Student: The target is a phage tail fiber protein, with this sequence: MPLTNYEANKYINDRIKANLYVGLLKEDPGYDGDASSEVTAGEYNRQAITFIDPSTGITQNNADIEYETAASNWGTVKYVALFDASAGGNLISYSKLNYEREIRSADKYKIPAGFNIFEIR

The starting design is a 66-residue minibinder: DEEEDLEELKEIARELAEEAEREGKPMKPKRVELKSGKRYRVSAWKRDGRYNLYASRPRNQAVLLN

Modelled complex:
């Protein structure tokens, strides 16, 4: 019994009012939201994310998301994940990268506005 | 084929960007189904005076088309 756009947009609006963060994962978290593959470098931190108002059960980030310059090899990032806390917390949603990104020392990783889709159907 | 899908996606995204420009509003992401039967989410974002065109497969991050 899928949601109507009205209800899906309501859930998205309620969720994006909270402070949300994007973390980088090296492996598939699955539907159980296994975040154990998250990057663990000392200068790595989840970054705050904000969204446009939802439409038709879809939204996307409305600003660029930039991580600190890597001071070590972070490894190969394969997924981005939405969290409800800057550390710990719960993995809410995730997306696979179209191309895996190896992040080496001195690299700076950036997610442009519009790249992260959050949807409910 | 993939090349045909890409050109179809670019056309859809351009039309949405032109509509947003005429109305003076940001484009909202939209679900589309291509002639191949594949489903995408398409959007456009104005940046530095021009539109970046995006498409994403289900469960995937968006990719820049232009």
């Amino acid at each position: 019994m899928p949601l109507t756009n009205y209800e899906a947009n309501k859930y998205i609006n309620d969720r994006i009012k909270a402070n949300l963060y994007v973390g980088l994962l090296k492996e598939d978290p699955g539907y159980d939201g296994d975040a154990s593959s998250e990057v663990t470098a000392g200068e790595y931190n989840r970054q705050a994310i904000t969204f446009i108002d939802p439409s038709t059960g879809i939204t996307q980030n409305n600003a660029d998301i930039e991580y600190e310059t890597a001071a070590s090899n972070w490894g190969t990032v394969k997924y981005v994940a939405l969290f409800d806390a800057s550390a710990g917390g719960n993995l809410i949603s995730y997306s696979k990268l179209n191309y895996e990104r190896e992040i080496r020392s001195a690299d700076k990783y950036k997610i442009p506005a519009g790249f992260n889709i959050f949807e409910i159907r | 084929d993939e090349e045909e899908d890409l050109e179809e996606l670019k056309e859809i995204a351009r039309e949405l960007a032109e509509e947003a420009e005429r109305e003076g509003k940001p484009m909202k992401p939209k679900r589309v189904e291509l002639k191949s039967g594949k489903r995408y989410r398409v959007s456009a974002w104005k940046r530095d005076g021009r539109y970046n065109l995006y498409a994403s497969r289900p469960r995937n991050q968006a990719v820049l088309l232009n």

Where do they meet?

Tutor: Every structure and binding effect here comes from prediction rather than measurement. Three binder strands and nearby loops cover a site that mixes hydrophobic target residues, including Ile52, Ile58 and Phe115, with charged ones such as Asp64 and Glu119. The binder's C-terminal loop forms backbone hydrogen bonds with target Lys96 and Phe115. Each design is made from the best one so far, which we call the template.

Student: What does Tyr54→Lys do in the binder's third strand?

Tutor: This design is expected to be a weaker binder. Tyrosine hydrogen-bonds to the backbone of target Ala113 and rests against Gly114 and Phe115. A charge probably suits that patch poorly, but the variant cannot be placed reliably, so its contacts are unknown.

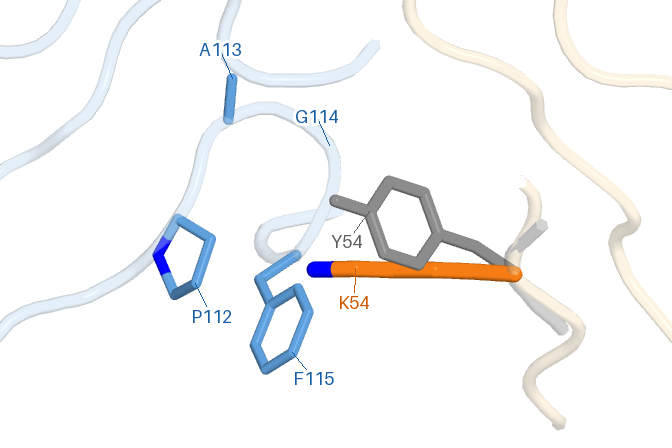
Tyr54→Lys beside target Ala113, Gly114 and Phe115, with the old side chain gray, the new one orange and the target's residues blue. Here and below, any dashes link polar atoms that lie close in one sampled model; the discussion ignores those that don't recur across predictions.

Student: And Arg31→Leu, Tyr54→His and Gln61→Glu together?

Tutor: A weaker binder is expected, with no dependable placement. In the template, first-strand Arg31 forms a salt bridge with target Glu119, while loop residue Gln61 hydrogen-bonds to target Asn116. Removing the positive charge, adding a negative one or shrinking the ring at binder position 54 could each contribute.

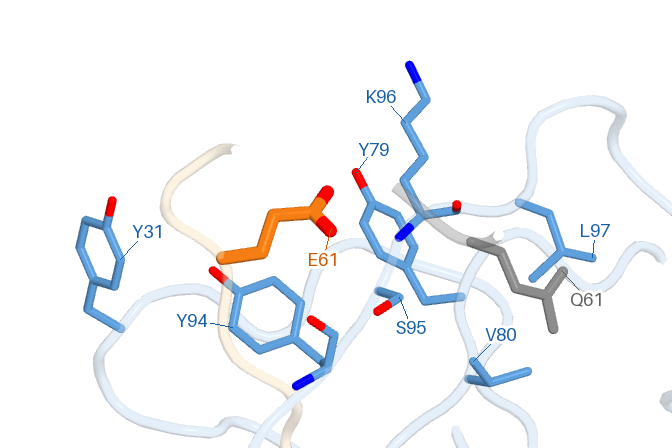
Gln61→Glu near target Val80, Lys96 and Leu97.

Student: What about Tyr54→Glu alone?

Tutor: It too is expected to be a weaker binder, and its position on the target is uncertain. Both charges have now fared poorly here, suggesting that the surface at target Gly114 and Phe115 prefers a nonpolar partner.

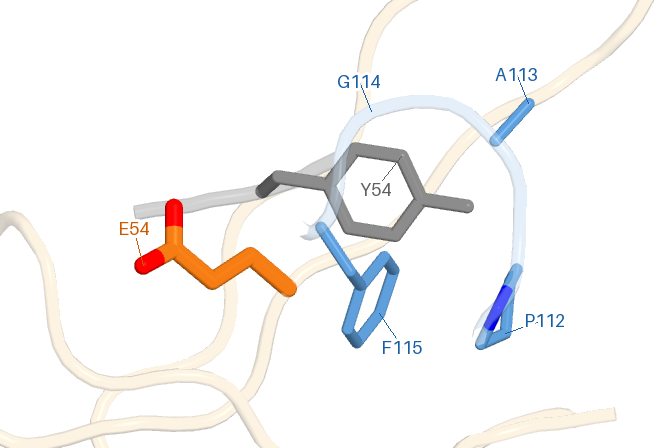
Tyr54→Glu beside target Ala113, Gly114 and Phe115.

Student: How does Ala62→Val fare in the C-terminal loop?

Tutor: Expect a weaker binder. Alanine lies against target Phe115 and shares a backbone hydrogen bond with it. Valine's branched side chain may crowd that close approach, though no trustworthy arrangement emerges to confirm it.

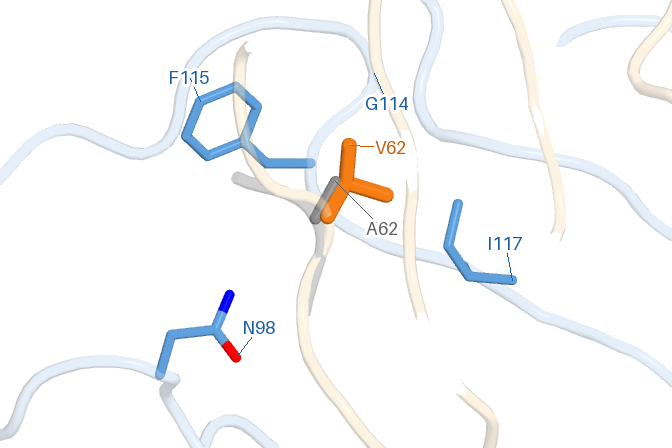
Ala62→Val near target Asn98, Phe115 and Ile117.

Student: Suppose we combine Pro29→Arg, Tyr54→Glu and Ala62→Leu.

Tutor: That is also expected to be a weaker binder, so the starting design remains the template. Its loop residue Pro29 nestles against target Ile52, Ile58 and Gln60, where flexible, charged arginine may fit badly. The new contacts are unresolved, however, and Tyr54→Glu is already unfavorable alone.

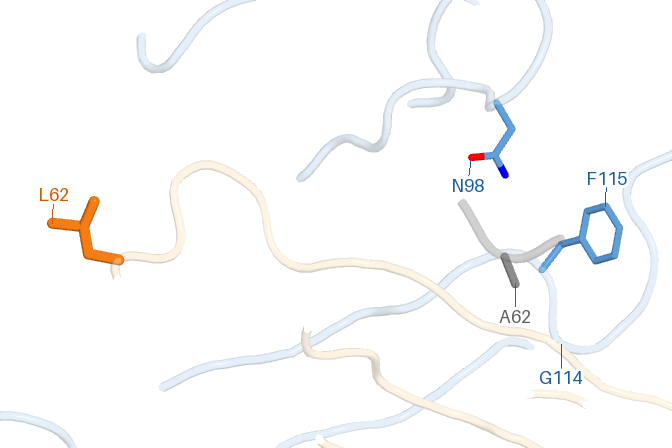
Ala62→Leu near target Asn98, Gly114 and Phe115.

Student: What comes of Arg41→Ile, Asp48→Lys and Tyr54→Leu?

Tutor: This design is expected to be a much stronger binder and becomes the template. In the second strand, Ile41 trades arginine's salt bridge with target Glu119 for packing against target Ile58. Binder Leu54 gives up tyrosine's hydrogen bond but still covers target Gly114 and Phe115. Loop position 48 has no lasting contact before or after, and binder Gln61 loses its packing against target Phe115. A better hydrophobic fit plausibly explains the gain, but no single edit can take the credit.

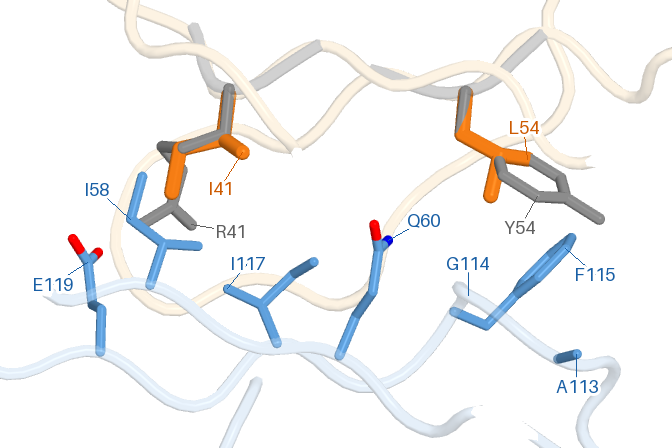
Tyr54→Leu and Arg41→Ile with target Ile58, Gly114, Phe115 and Glu119.

Student: From that template, what about Ser43→Asp, Arg47→Phe and Asn60→Gln?

Tutor: A much weaker binder is expected, without a reliable bound structure. In the template's second strand, Ser43 hydrogen-bonds to target Gln60 and Arg47 pairs with target Asp64. Its loop residue Asn60 hydrogen-bonds to target Asn98. Phenylalanine cannot keep the salt bridge, and the other edits alter charge or reach, so all three polar links may suffer.

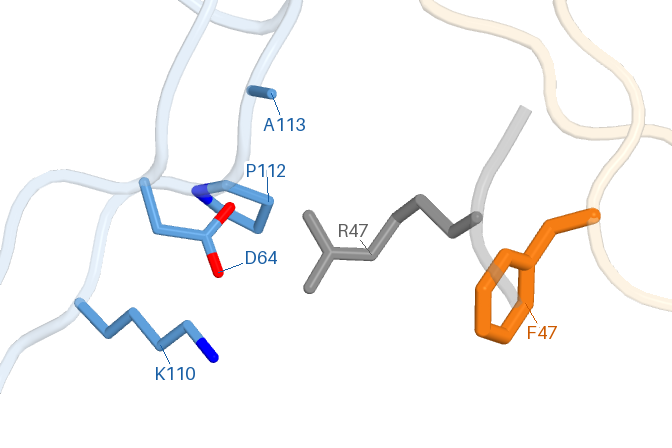
Arg47→Phe near target Asp64 and Lys110.

Student: And Ile41→Arg with the loop edits Arg59→Gly and Asn60→Glu?

Tutor: The combination is expected to be a much weaker binder. Arg41 regains the salt bridge to target Glu119 but loses target Ile58. Gly59 keeps the backbone bond to target Lys96 while dropping a hydrogen bond to target Tyr31. Glu60 only grazes the target, no longer bonding to its Asn98. Binder Trp45 and Gln61 also lose some packing. The restored salt bridge apparently cannot offset these changes.

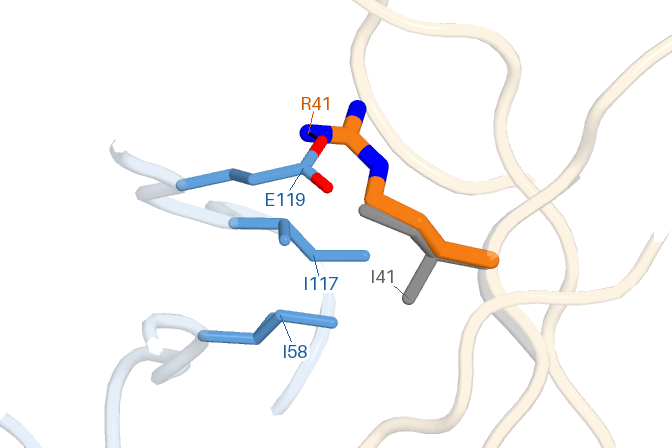
Ile41→Arg among target Ile58, Ile117 and Glu119.

Student: How do Pro29→Glu, Ile41→Met and Arg59→Ser work out?

Tutor: They are expected to make a far weaker binder, whose placement is unclear. Binder Pro29 and Ile41 both touch target Ile58, so a charge at one and a more flexible chain at the other may loosen that cluster. Serine also lacks arginine's reach toward target Tyr31.

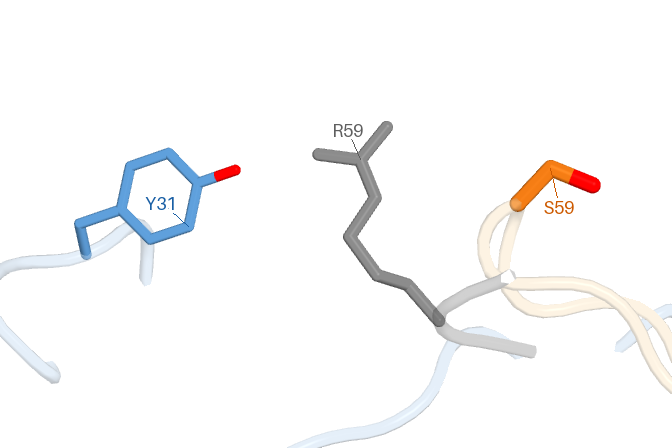
Arg59→Ser near target Tyr31.

Student: What happens with Arg31→Val, Leu54→Asn and Ala62→Gly?

Tutor: Again, expect a much weaker binder. Valine cannot form a salt bridge with target Glu119, asparagine brings a polar group to target Phe115, and glycine removes the methyl group beside that same ring. These are inferences from the template, since the variant has no convincing fit.

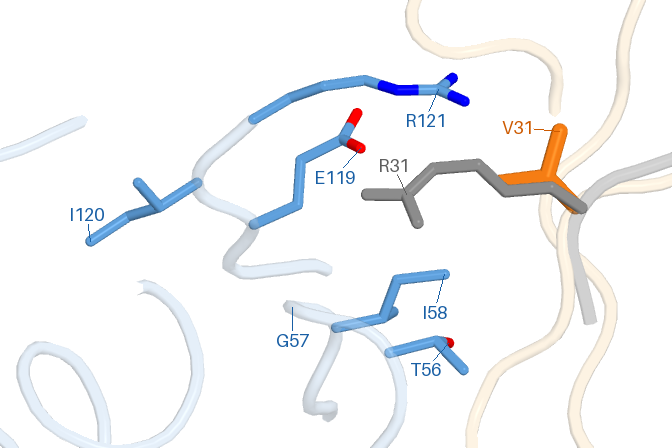
Arg31→Val near target Thr56, Ile58, Glu119 and Arg121.

Student: Take Lys28→Leu, Pro29→Glu and Arg59→Glu, all in loops.

Tutor: This one is expected to be a far weaker binder. The template's Lys28 leans on target Ser55, next to the proline's contacts with target Ile58 and Gln60. Replacing proline with a charged residue again accompanies a loss, but always alongside other edits, and the new interface is undetermined.

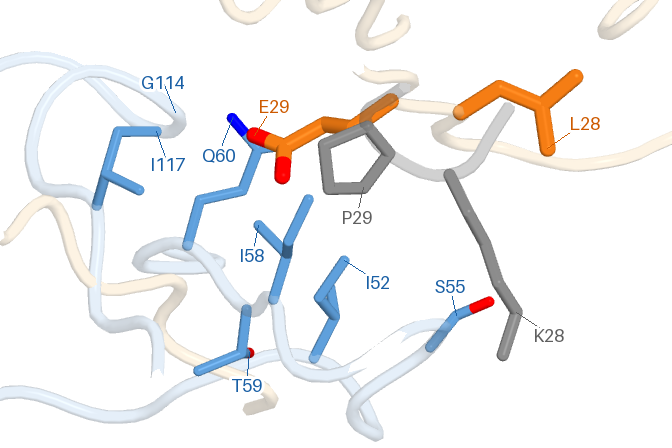
Pro29→Glu and Lys28→Leu near target Ile52, Ser55, Ile58 and Gln60.

Student: What does Glu33→Val do in the first strand?

Tutor: It is expected to bind about equally well, and the template stays. Neither side chain keeps steady contact with the target, which may explain the tolerance. Binder Trp45 loses a contact with target Asn61 at no evident cost.

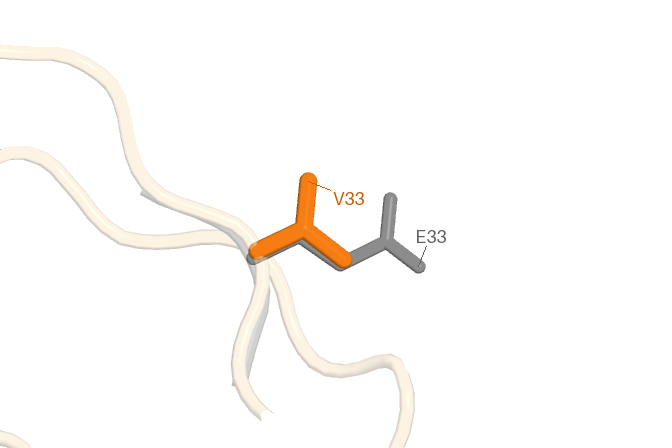
Glu33→Val, with no target residue close enough to be drawn.

Student: And Arg31→Asn, on the same strand?

Tutor: That single edit is expected to give a much weaker binder, with no secure placement. Arginine hydrogen-bonds to the backbone of target Thr56, lies along target Ile58 and Arg121, and bridges to target Glu119. Short, neutral asparagine probably cannot span them. Those contacts seem to outweigh any repulsion from target Arg121.

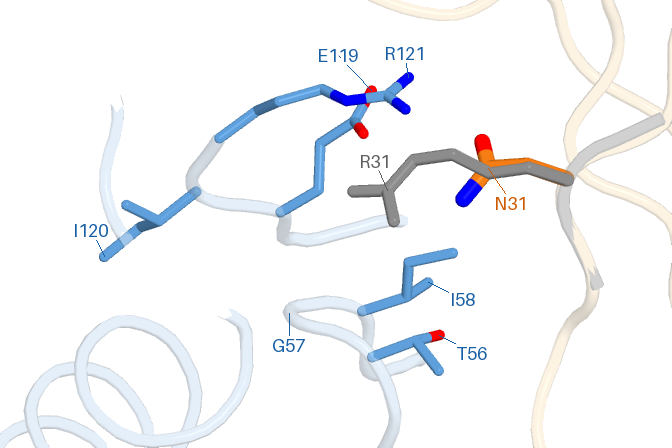
Arg31→Asn near target Thr56, Ile58, Glu119 and Arg121.

Student: What about Arg31→Lys, Ser43→Lys and Val63→Lys?

Tutor: A far weaker binder is expected. Lysine preserves the charge at binder position 31 but lacks arginine's flat group of hydrogen-bond donors. The other lysines replace a small serine facing target Gln60 and a loop valine touching target Asn98. With three edits and no settled structure, the cause stays open.

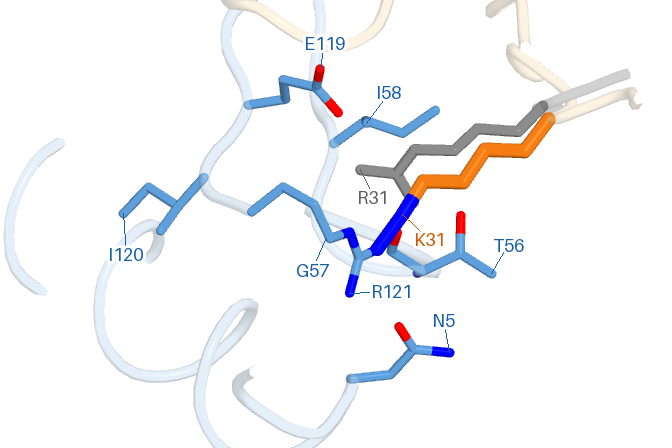
Arg31→Lys near target Thr56, Ile58, Glu119 and Arg121.

Student: How does Arg59→Gly do by itself?

Tutor: It is expected to be a stronger binder, and this is the new template. The backbone bond to target Lys96 survives, while the hydrogen bond to target Tyr31 goes, as does binder Trp45's contact with target Asn61. The contacts do not explain the gain, though glycine may let the loop relax. The earlier loss with this edit therefore probably comes from its companions, Ile41→Arg, Asn60→Glu or both.

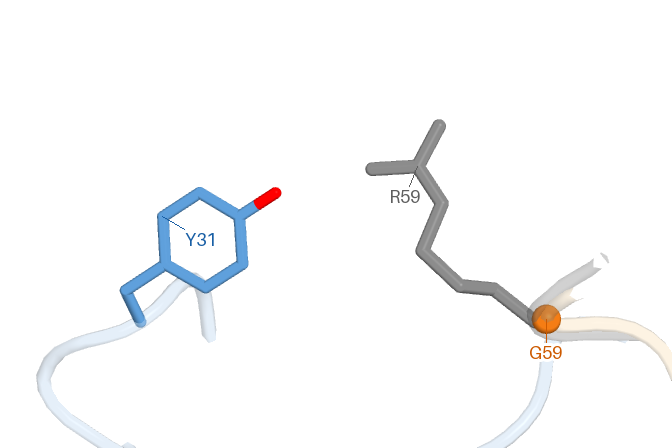
Arg59→Gly near target Tyr31.

Student: Then what of Ile41→Met, Asn60→Gly and Ala62→Lys?

Tutor: Expect a much weaker binder, one that cannot be positioned with confidence. Lysine may be too large for alanine's place against target Phe115. Methionine could also disturb packing with target Ile58, and glycine has no side chain to bond with target Asn98.

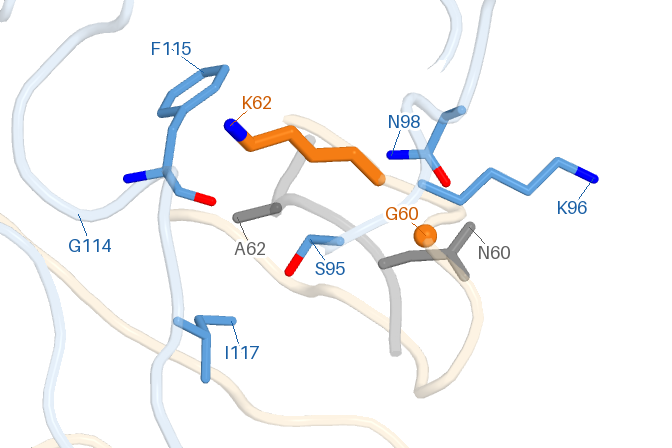
Ala62→Lys and Asn60→Gly near target Lys96, Asn98 and Phe115.

Student: And Ile41→Leu, Gly59→Glu and Val63→Trp?

Tutor: This design is likewise expected to be a much weaker binder. Leucine changes the branching beside target Ile58, glutamate restricts the backbone that pairs with target Lys96, and tryptophan adds bulk near target Asn98. Any could matter, as the resulting contacts are too uncertain to read.

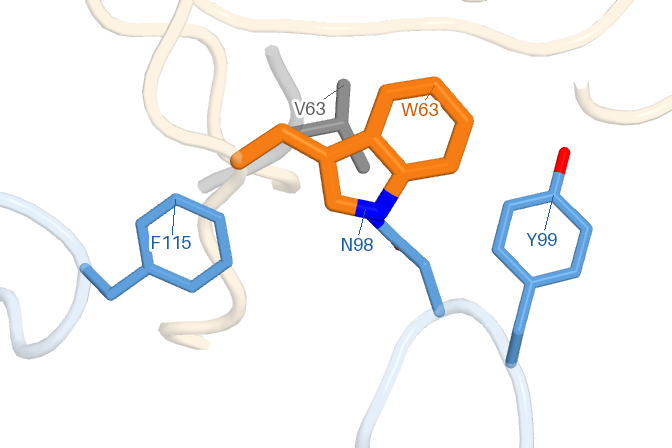
Val63→Trp near target Asn98, Tyr99 and Phe115.

Student: What do Ser56→Ala and Asn60→Arg give?

Tutor: A stronger binder is expected, and both edits are kept. Third-strand position 56 only brushes target Ile117 either way. Arg60 exchanges the hydrogen bond to target Asn98 for packing along target Lys96, despite their like charges, and binder Lys28 picks up contact with target Ser55. The added packing may outweigh the repulsion, but neither edit is tested alone.

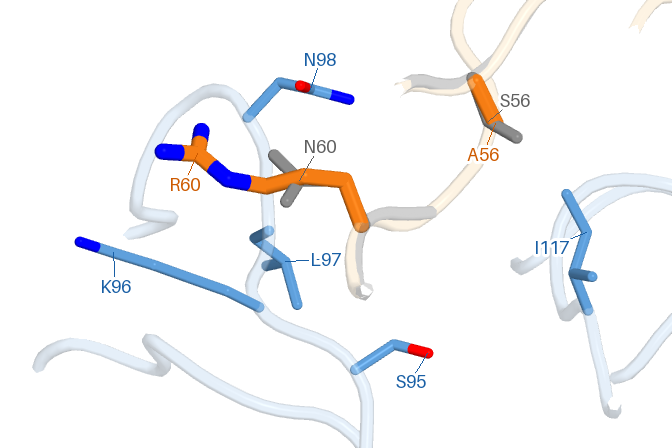
Asn60→Arg and Ser56→Ala near target Lys96, Asn98 and Ile117.

Student: Which design is best overall?

Tutor: That one, which is expected to be a much stronger binder than the start and has a confidently predicted interface. It carries Arg41→Ile, Asp48→Lys, Tyr54→Leu, Ser56→Ala, Arg59→Gly and Asn60→Arg.

Its sequence is: DEEEDLEELKEIARELAEEAEREGKPMKPKRVELKSGKRYIVSAWKRKGRYNLLAARPGRQAVLLN

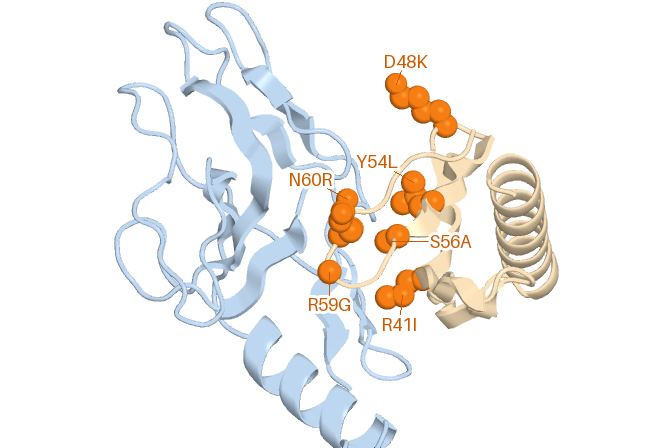
The final complex, with the target pale blue, the binder pale orange and the side chains that differ from the start as orange spheres.

Student: So what does this target want from a binder?

Tutor: The predictions favor nonpolar side chains over its hydrophobic patches: binder Ile41 against target Ile58 and Ile117, Leu54 against target Gly114 and Phe115, and Pro29 and the unedited Trp45 against target Ile52. Among polar contacts, the clearest case is for binder Arg31 reaching target Thr56 and Glu119. Keeping binder Ser43 and Arg47 is supported only by combined edits.

In the binder's C-terminal loop, they favor backbone pairing with target Lys96 and Phe115, with glycine at 59 and alanine at 62, and they accommodate arginine at 60. They disfavor a charge at binder position 54, more bulk at 62 and a short side chain at 31. Less certainly, they also argue against replacing the binder's Pro29 or Ile41.